Substitutions in an antibody Fv modelled against an ArsR-family regulator

An arginine projecting from a β-strand marks this site on an ArsR-family transcriptional regulator from Hyphomicrobiales. Beside the strands lies a helix that mixes hydrophobic and charged side chains. All structures and binding outcomes here come from computation, not experiment.

Target sequence: MSPLESSRQAPADAALLFAALGDTTRLEIVSRLADGRPRSIAQLTEGLALTRQGVAKHLTVLERAGVVASRRVGREHRFAVRPEAIVTARRYLDRVSEQWDDALWRLKSFVEV

Starting Fv: VH: DVQLQESGPSLVKPSQTLSLTCSVTGDPDKAYWISWIRKFPGNRLEYMGYVLTEDLGNYNPSLKSRISITRDTSKNQYYLDLNSVTTEDTATYYCANVWFQYWGQGTLVTVSA VL: DIVLTQSPATLSVTPGNSVSLSCRASQSVYKVLHWYQQKSHESPRLLIKFASTLQSGIPSRFSGSGSGTDFTLSINSVETEDFGMYFCQQSTPNNRTFGGGTKLEIK

Structure prediction before any mutation:
Amino acid sequence: MSPLESSRQAPADAALLFAALGDTTRLEIVSRLADGRPRSIAQLTEGLALTRQGVAKHLTVLERAGVVASRRVGREHRFAVRPEAIVTARRYLDRVSEQWDDALWRLKSFVEV
Amino acid sequence: DVQLQESGPSLVKPSQTLSLTCSVTGDPDKAYWISWIRKFPGNRLEYMGYVLTEDLGNYNPSLKSRISITRDTSKNQYYLDLNSVTTEDTATYYCANVWFQYWGQGTLVTVSA
Amino acid sequence: DIVLTQSPATLSVTPGNSVSLSCRASQSVYKVLHWYQQKSHESPRLLIKFASTLQSGIPSRFSGSGSGTDFTLSINSVETEDFGMYFCQQSTPNNRTFGGGTKLEIK
Repeated sequence: MSPLESSRQAPADAALLFAALGDTTRLEIVSRLADGRPRSIAQLTEGLALTRQGVAKHLTVLERAGVVASRRVGREHRFAVRPEAIVTARRYLDRVSEQWDDALWRLKSFVEV
Repeated sequence: DVQLQESGPSLVKPSQTLSLTCSVTGDPDKAYWISWIRKFPGNRLEYMGYVLTEDLGNYNPSLKSRISITRDTSKNQYYLDLNSVTTEDTATYYCANVWFQYWGQGTLVTVSA
Repeated sequence: DIVLTQSPATLSVTPGNSVSLSCRASQSVYKVLHWYQQKSHESPRLLIKFASTLQSGIPSRFSGSGSGTDFTLSINSVETEDFGMYFCQQSTPNNRTFGGGTKLEIK
């Protein structure tokens, strides 16, 4: 495995994740799943201005991006947030924050001469 | 609230498969994704893996070739199989939710001829 | 593999005094580092998540700090129920690893 392949996997995973979260409805759905409890489409639809079919389409986007996973319980599918998605998002945001701090340090060094 | 309980044999012979069960009672939605962790003599903890779907898991790469984690949703039970054990697999085995907030009491498994 | 090195291996303290436990990572884990307590014959107990966030139900005398490779668990005014093992743990999307532990014991 080359270093390039490892680097590309990490940024691509984060990009897909954040693209999937770039929607107000999907952010709300993820918020309802944030406690780690699995919920059905019916439960996730309660209080949203969407049909169950609309929520199901959003869940498909989230599932394809690796944000949620489902399993069948009886006749219904229940969805929960994937732990890997939380780890990926946190590591990416912390990394960008560190790079930003480094850039500000370099700028401060120039102006304080 | 939620309780997790490990069960299985306390003694396994080398080259056999170690099989353990984690039973989840109380509110199983608080421990929807179950992880396995083990503690070796000398207090070293090792993450083993968890089940994502029926056929997919997130496994410690060092164990991937010989570990299987499965579940029975009708019984709220999760199963660990570790193949081809050696005396180095002697440890206390824990199940926990994927966020490591709720842990079972642990079960000591000794691998000995 | 990311290696977490905890120091010291054993820390002796008189109740009432404060201590700091160190966890050093072999490469940056950013803030994705957690702390656990395990008393004799008990299961691990989550204390601190994401470097500095206190888990619900944990006394405020526990605190965490650090980012990147260097992390500290602090216990202000150690109580007798605090003696036991302390472990740090990091997560990547592919794996999770624990430190070797620090034993906190009565002086």

Antibody residues carry the prefix H: (heavy) or L: (light) and are numbered sequentially along each chain; unprefixed residues belong to the target. Initially, the heavy chain covers the strand arginine, R71, along with A69, A80, the R37–P38 loop and the start of the helix at P83. The light chain follows the helix from V87 to R95. Each trial modifies the working design, the best so far, and is compared with it.

Trial 1 combines H:Y32W, L:S91Y and L:P93G, and the modelled complex seems more loosely bound. No reliable pose emerges, so new contacts are unknown. Originally, H:Y32 in CDR-H1 rests against P38, R71 and A80, while both CDR-L3 residues meet V87. Tyrosine might crowd that valine and glycine might loosen the loop, but the effects cannot be separated.

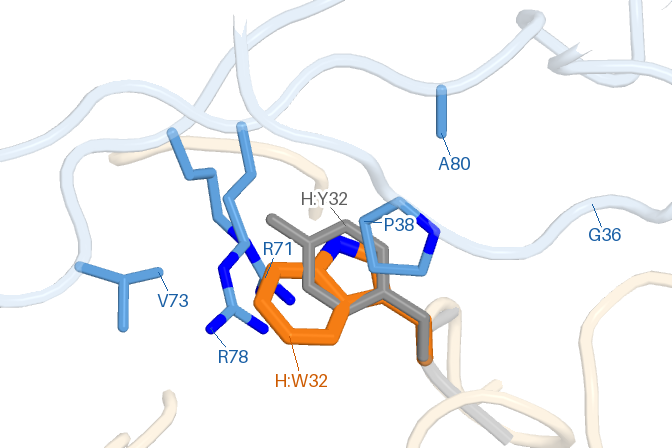
H:Y32W near P38, R71 and A80, with the old side chain gray, the new one orange and target residues blue. Each close-up shows one of several predicted models, with close polar atoms joined by dashes; the description keeps to bonds found in a majority of the models.

In trial 2, predicted binding after L:V32D and L:F50T is weaker, and the complex cannot be placed with confidence. The original residues, in CDR-L1 and CDR-L2, both lie against R90. An arginine offers a hydrocarbon stem as well as a charge, and these polar replacements may cover it poorly.

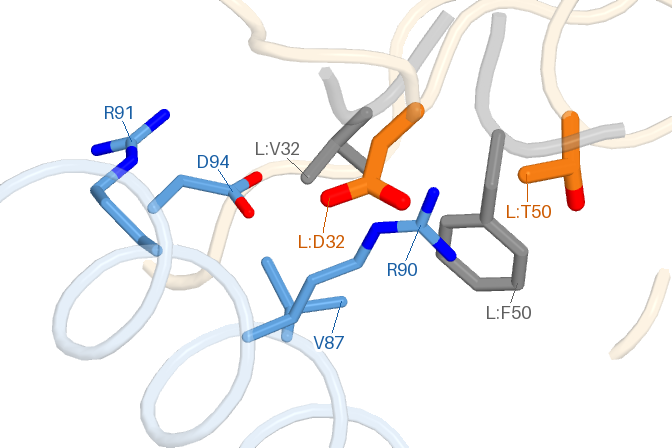
L:V32D and L:F50T beside V87, R90, R91 and D94.

Trial 3 introduces L:T92D and L:N95H in CDR-L3, and predicted affinity decreases, again without a dependable pose. L:T92 only grazes V87 and R91, and L:N95 has no persistent contact, so the contacts do not explain the loss.

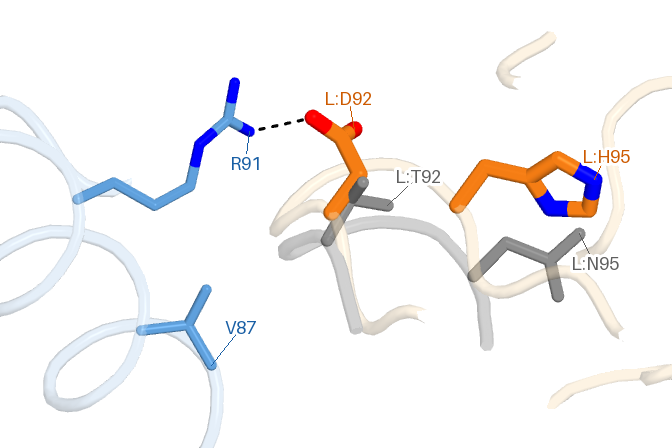
L:T92D and L:N95H with V87 and R91.

In trial 4, the variant carrying H:W33Y and H:T53N is predicted to bind better than the working design. Tyrosine keeps the tryptophan's contact with A80 but exchanges A69 for P83, whose ring is a good partner for an aromatic side chain. In CDR-H2, threonine only brushes S70, whereas asparagine reaches its backbone with a hydrogen bond. Either could contribute, and both are carried forward.

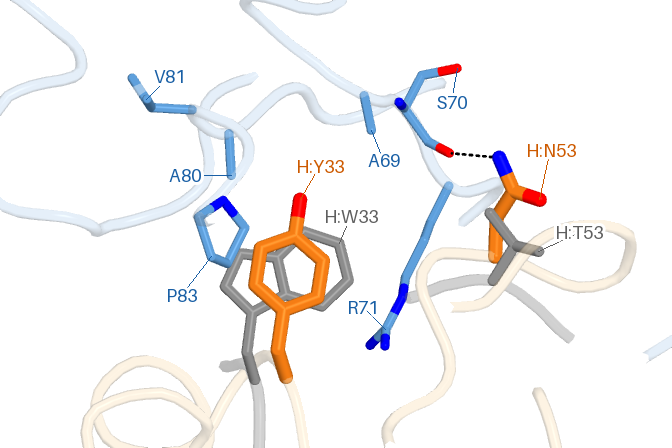
H:W33Y and H:T53N near A69, S70, A80 and P83.

Trial 5 evaluates H:Y32W, H:L52V and L:V29T, which together greatly help predicted binding. Tryptophan retains P38 and the backbone hydrogen bond to R71, leaves A80, and extends to V73 and R78, plausibly because its broader ring covers more of the strands. H:V52 gives up leucine's contacts with A69 and R82 but bonds to R71 through its backbone. L:T29, like the valine, hardly reaches R91. All three are kept. H:Y32W also appeared in trial 1, so its effect may depend on the surrounding residues or have been masked there.

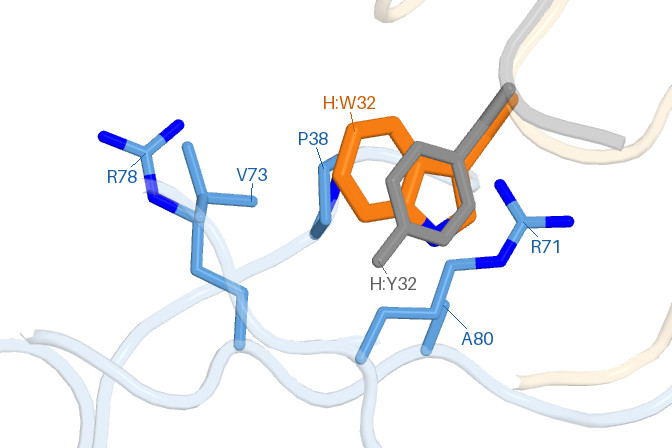
H:Y32W among P38, R71, V73, R78 and A80.

With L:Y30M and L:P93R in trial 6, the modelled complex seems far more loosely bound, and its pose is uncertain. The tyrosine had spanned R91, D94 and R95, and the proline had met V87 and T88. Arginine would replace a compact, rigid residue with a long cation near an arginine-rich helix, a possible cause that this pairing cannot confirm.

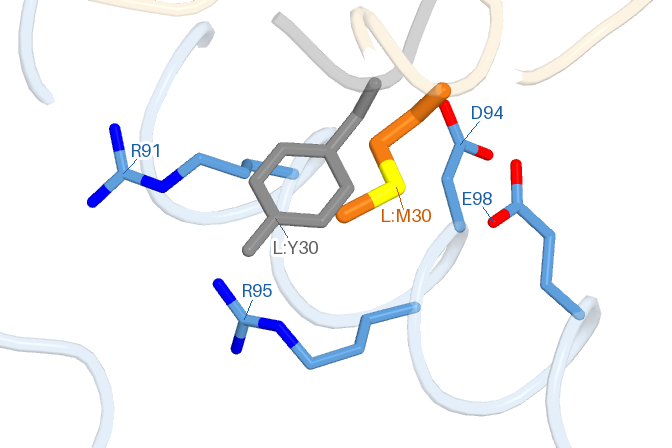
L:Y30M beside R91, D94, R95 and E98.

In trial 7, predicted binding after H:Y33P, H:L56F and L:P93A is much weaker, with no trustworthy pose. In the working design, H:Y33 contacts R71, A80 and P83 and hydrogen-bonds to the A80 backbone; proline has neither its reach nor its hydroxyl. H:L56 only skims R82. Replacing L:P93 may also disturb the fit against V87 and T88.

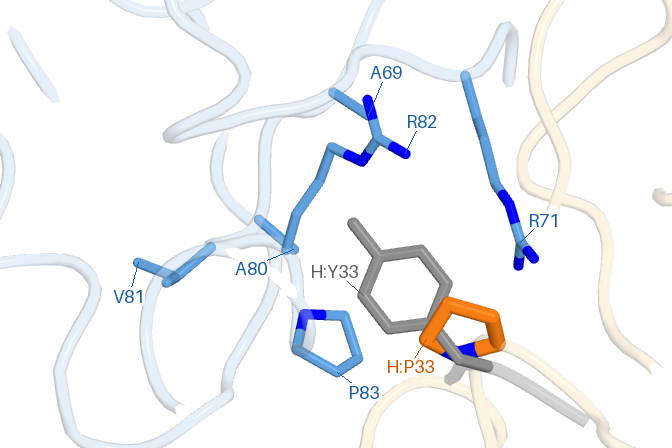
H:Y33P overlaid on the earlier design's pose, near R71, A80 and P83.

Trial 8 makes H:V98L and L:F50V, and predicted affinity decreases sharply. The new residues still contact P83 and R90, respectively, and L:S28 gains a backbone hydrogen bond to R91. However, H:Y33 loses its bond to A80 and H:W99 leaves P83. The longer leucine in CDR-H3 may displace its neighbours around that proline, although L:F50V could share responsibility.

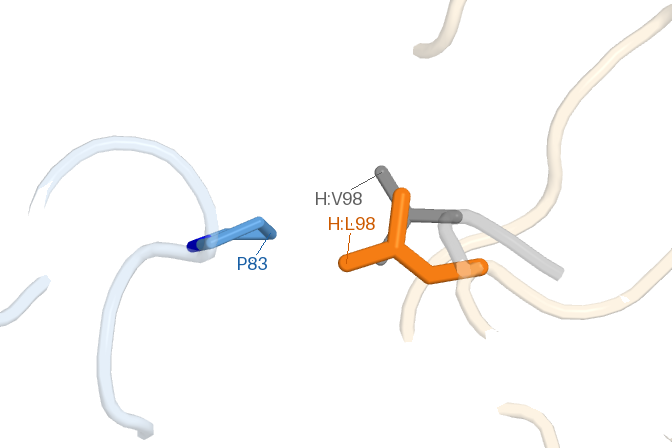
H:V98L next to P83.

In trial 9, the L:V32A and L:F50I variant is predicted to bind about as well as the working design, which is retained. Alanine largely surrenders valine's contacts with R90 and R91, isoleucine takes over from phenylalanine against R90, and H:Y33 gains a hydrogen bond to the V81 backbone. An aromatic ring thus appears dispensable at L:50, at least in this combination.

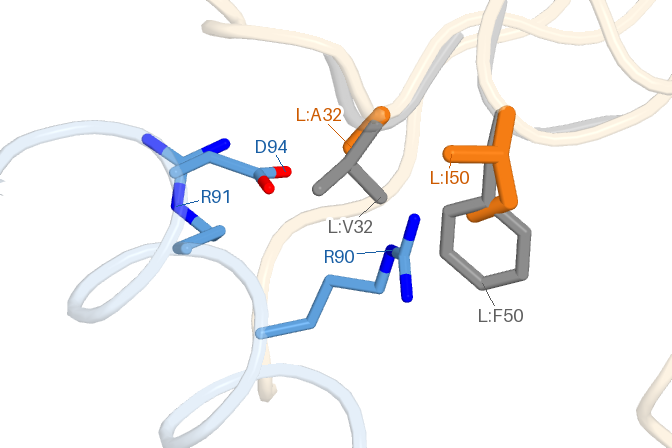
L:V32A and L:F50I facing R90, R91 and D94.

Trial 10 evaluates the reversion H:N53T with L:T92D, which together hurt predicted binding. Threonine drops the hydrogen bond to S70, and H:V52 loses its backbone bond to R71, suggesting that asparagine helps hold CDR-H2 against the strand. The aspartate remains marginal to V87 and R91 and forms no salt bridge. A new contact between H:L56 and R8 does not compensate.

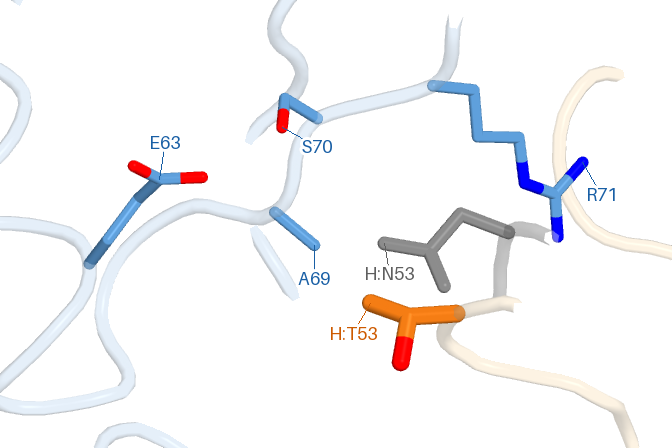
H:N53T near A69, S70 and R71.

With H:W32I and H:V51Q in trial 11, the modelled complex seems much more loosely bound and has no well-defined pose. Both original residues bond to R71 through their backbones. Isoleucine probably cannot reproduce tryptophan's spread across P38, R71, V73 and R78, and glutamine may shift the CDR-H2 backbone.

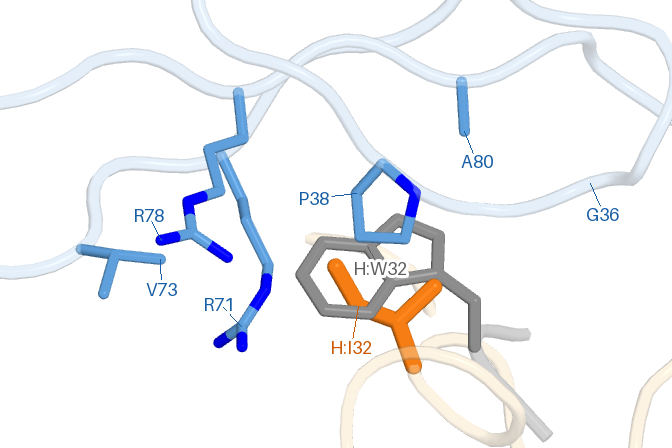
H:W32I among P38, R71, V73 and R78.

In trial 12, predicted binding after H:P28I and L:Y30G is stronger. Neither residue at H:28 makes lasting contact with the target. Glycine abandons tyrosine's packing against R91, D94 and R95 and only grazes D94 and E98, yet backbone hydrogen bonds appear from L:S28 to R91 and from framework residue L:G68 to E98. Removing the ring may let the light chain settle closer to the helix, although H:P28I could also matter. Both are adopted, despite H:K30 now approaching the similarly charged R37.

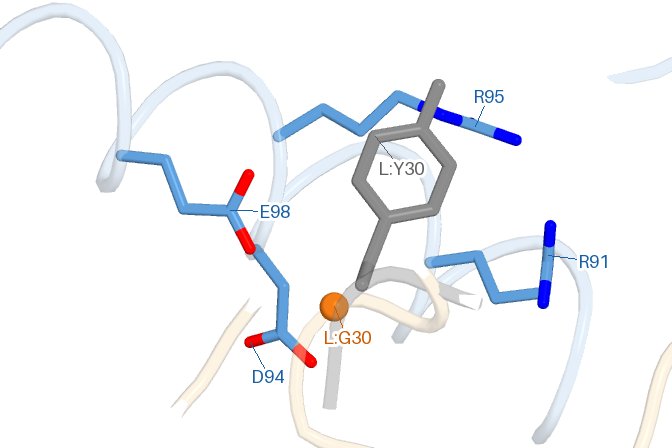
L:Y30G beside R91, D94, R95 and E98.

Trial 13 introduces H:D27P and H:N58F, and predicted affinity decreases. Proline eliminates the CDR-H1 salt bridge to R37. Phenylalanine lies against Q9 and E84 but cannot make asparagine's hydrogen bond to that glutamate. H:D29 gains contact with R37, while the H:N53 bond to S70 and the L:V32 contact with V87 disappear. The added nonpolar surface seems a poor exchange for these interactions.

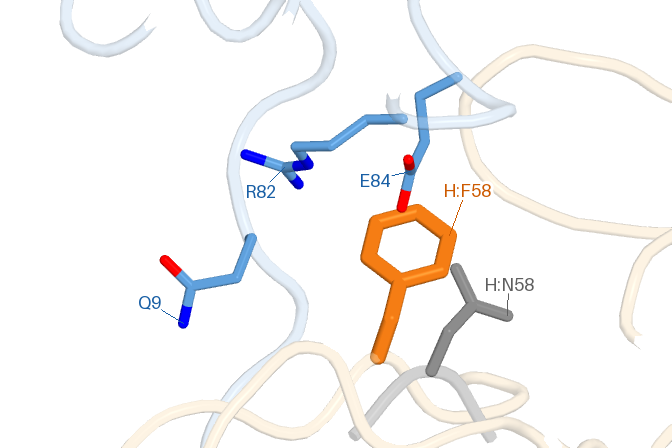
H:N58F with Q9, R82 and E84.

In trial 14, the H:W99F and L:G30R variant is predicted to bind worse than the working design. Phenylalanine preserves the CDR-H3 contacts with P83 and I86. Arginine lies along R91, D94 and R95 and forms a salt bridge with E98, but brings its charge close to R95. Although L:S67 gains a hydrogen bond to E98, L:G68 loses its own, and L:V32 leaves V87 and R91. Bulk at L:30 may again hold the chain away from the helix.

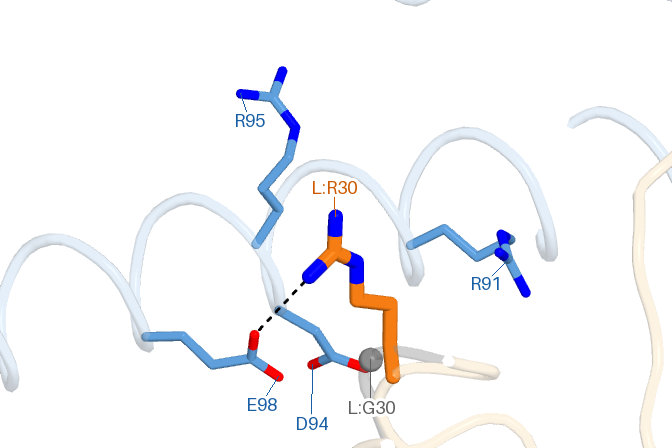
L:G30R near R91, D94, R95 and E98.

Trial 15 evaluates H:D27L, L:T29H and L:V32N, which together hurt predicted binding. Leucine forfeits the R37 salt bridge. Histidine and L:P93 gain contact with R91, while asparagine hydrogen-bonds to the V87 backbone and stays against V87 and R90 but leaves R91. The backbone bonds from L:S28 and L:S91 to R91 are lost, as is the H:N53 bond to S70, and these losses may outweigh the gains.

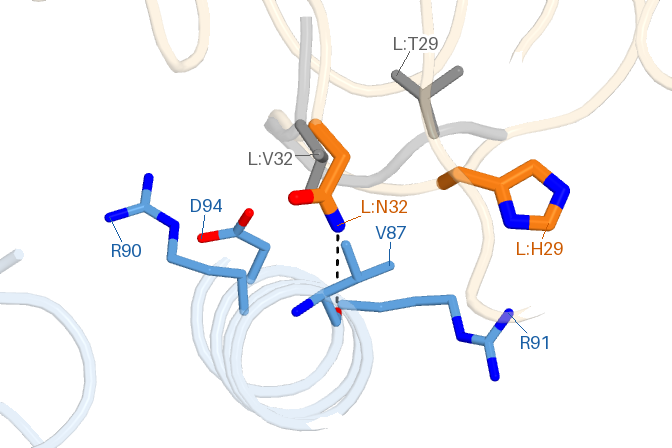
L:V32N and L:T29H beside V87, R90 and R91.

With H:D27Q, L:S28H and L:V32I in trial 16, the modelled complex seems more loosely bound. Neutral glutamine does not engage R37. Histidine replaces serine's backbone bond to R91 with contacts to R95 and E98, including a hydrogen bond to the latter. Isoleucine keeps valine's partners, but the backbone bonds from L:G68 to E98 and L:S91 to R91 disappear. As in trial 15, larger CDR-L1 residues may disturb a close fit.

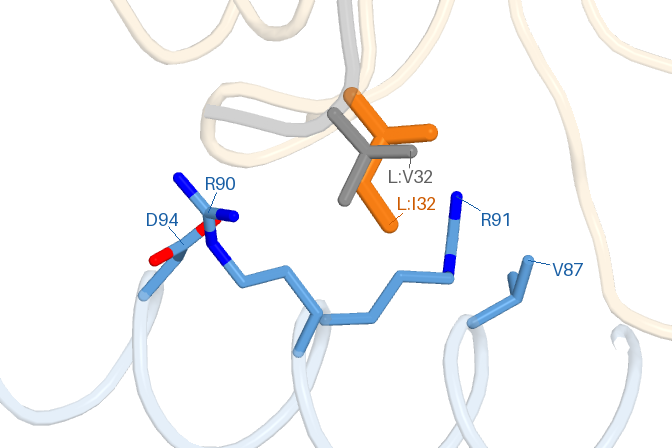
L:V32I against V87, R90 and R91.

In trial 17, predicted binding after H:W32F, H:N53T and L:V32D is far weaker. Phenylalanine keeps P38 and R71 but trades V73 for A80, resembling the original tyrosine, and threonine again lacks the S70 bond. H:V51 and H:V52 lose their backbone bonds to R71, though H:T73 gains contact with it. Aspartate forms no salt bridge with R90 or R91 and scarcely reaches V87, while L:K31 loses its packing against D94. Both chains appear to lose their fit.

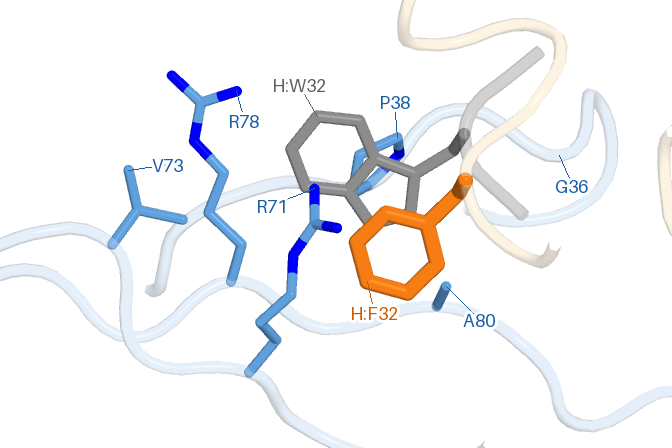
H:W32F among P38, R71, V73 and A80.

The best design overall comes from trial 12. It carries H:P28I, H:Y32W, H:W33Y, H:L52V, H:T53N, L:V29T and L:Y30G, has a confidently modelled interface, and is predicted to bind far better than the starting Fv.

Final Fv: VH: DVQLQESGPSLVKPSQTLSLTCSVTGDIDKAWYISWIRKFPGNRLEYMGYVVNEDLGNYNPSLKSRISITRDTSKNQYYLDLNSVTTEDTATYYCANVWFQYWGQGTLVTVSA VL: DIVLTQSPATLSVTPGNSVSLSCRASQSTGKVLHWYQQKSHESPRLLIKFASTLQSGIPSRFSGSGSGTDFTLSINSVETEDFGMYFCQQSTPNNRTFGGGTKLEIK

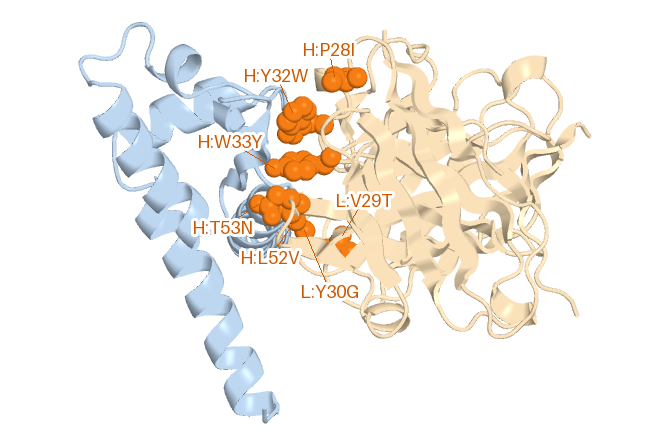
The final complex, with the target pale blue, the binder pale orange and side chains that differ from the start as orange spheres.

Because every trial combines substitutions, preferences at individual positions remain inferences. On the strands, the predictions favor enclosing R71 with aromatic rings and backbone hydrogen bonds: tryptophan at H:32 reaching P38 and V73, tyrosine at H:33 bonding to A80, valines at H:51 and H:52, and asparagine at H:53 bonding to S70. They also favor aspartate at H:27 opposite R37, and hydrogen-bonding partners for E84 at H:50 and H:58.

Along the helix, the predictions favor a compact, largely nonpolar surface: valine at H:98 and an aromatic residue at H:99 around P83 and I86, proline at L:93 against V87 and T88, and hydrophobic side chains at L:32 and L:50 against R90. Small residues at L:28 and L:30 accompany backbone bonding to R91 and E98. The changes to avoid are those that recur in variants predicted to be weaker: removing H:D27, H:N53 or L:P93, shrinking H:W32, enlarging the compact CDR-L1 residues, and placing aspartate at L:32 or L:92, where no modelled pose shows it pairing with the nearby arginines.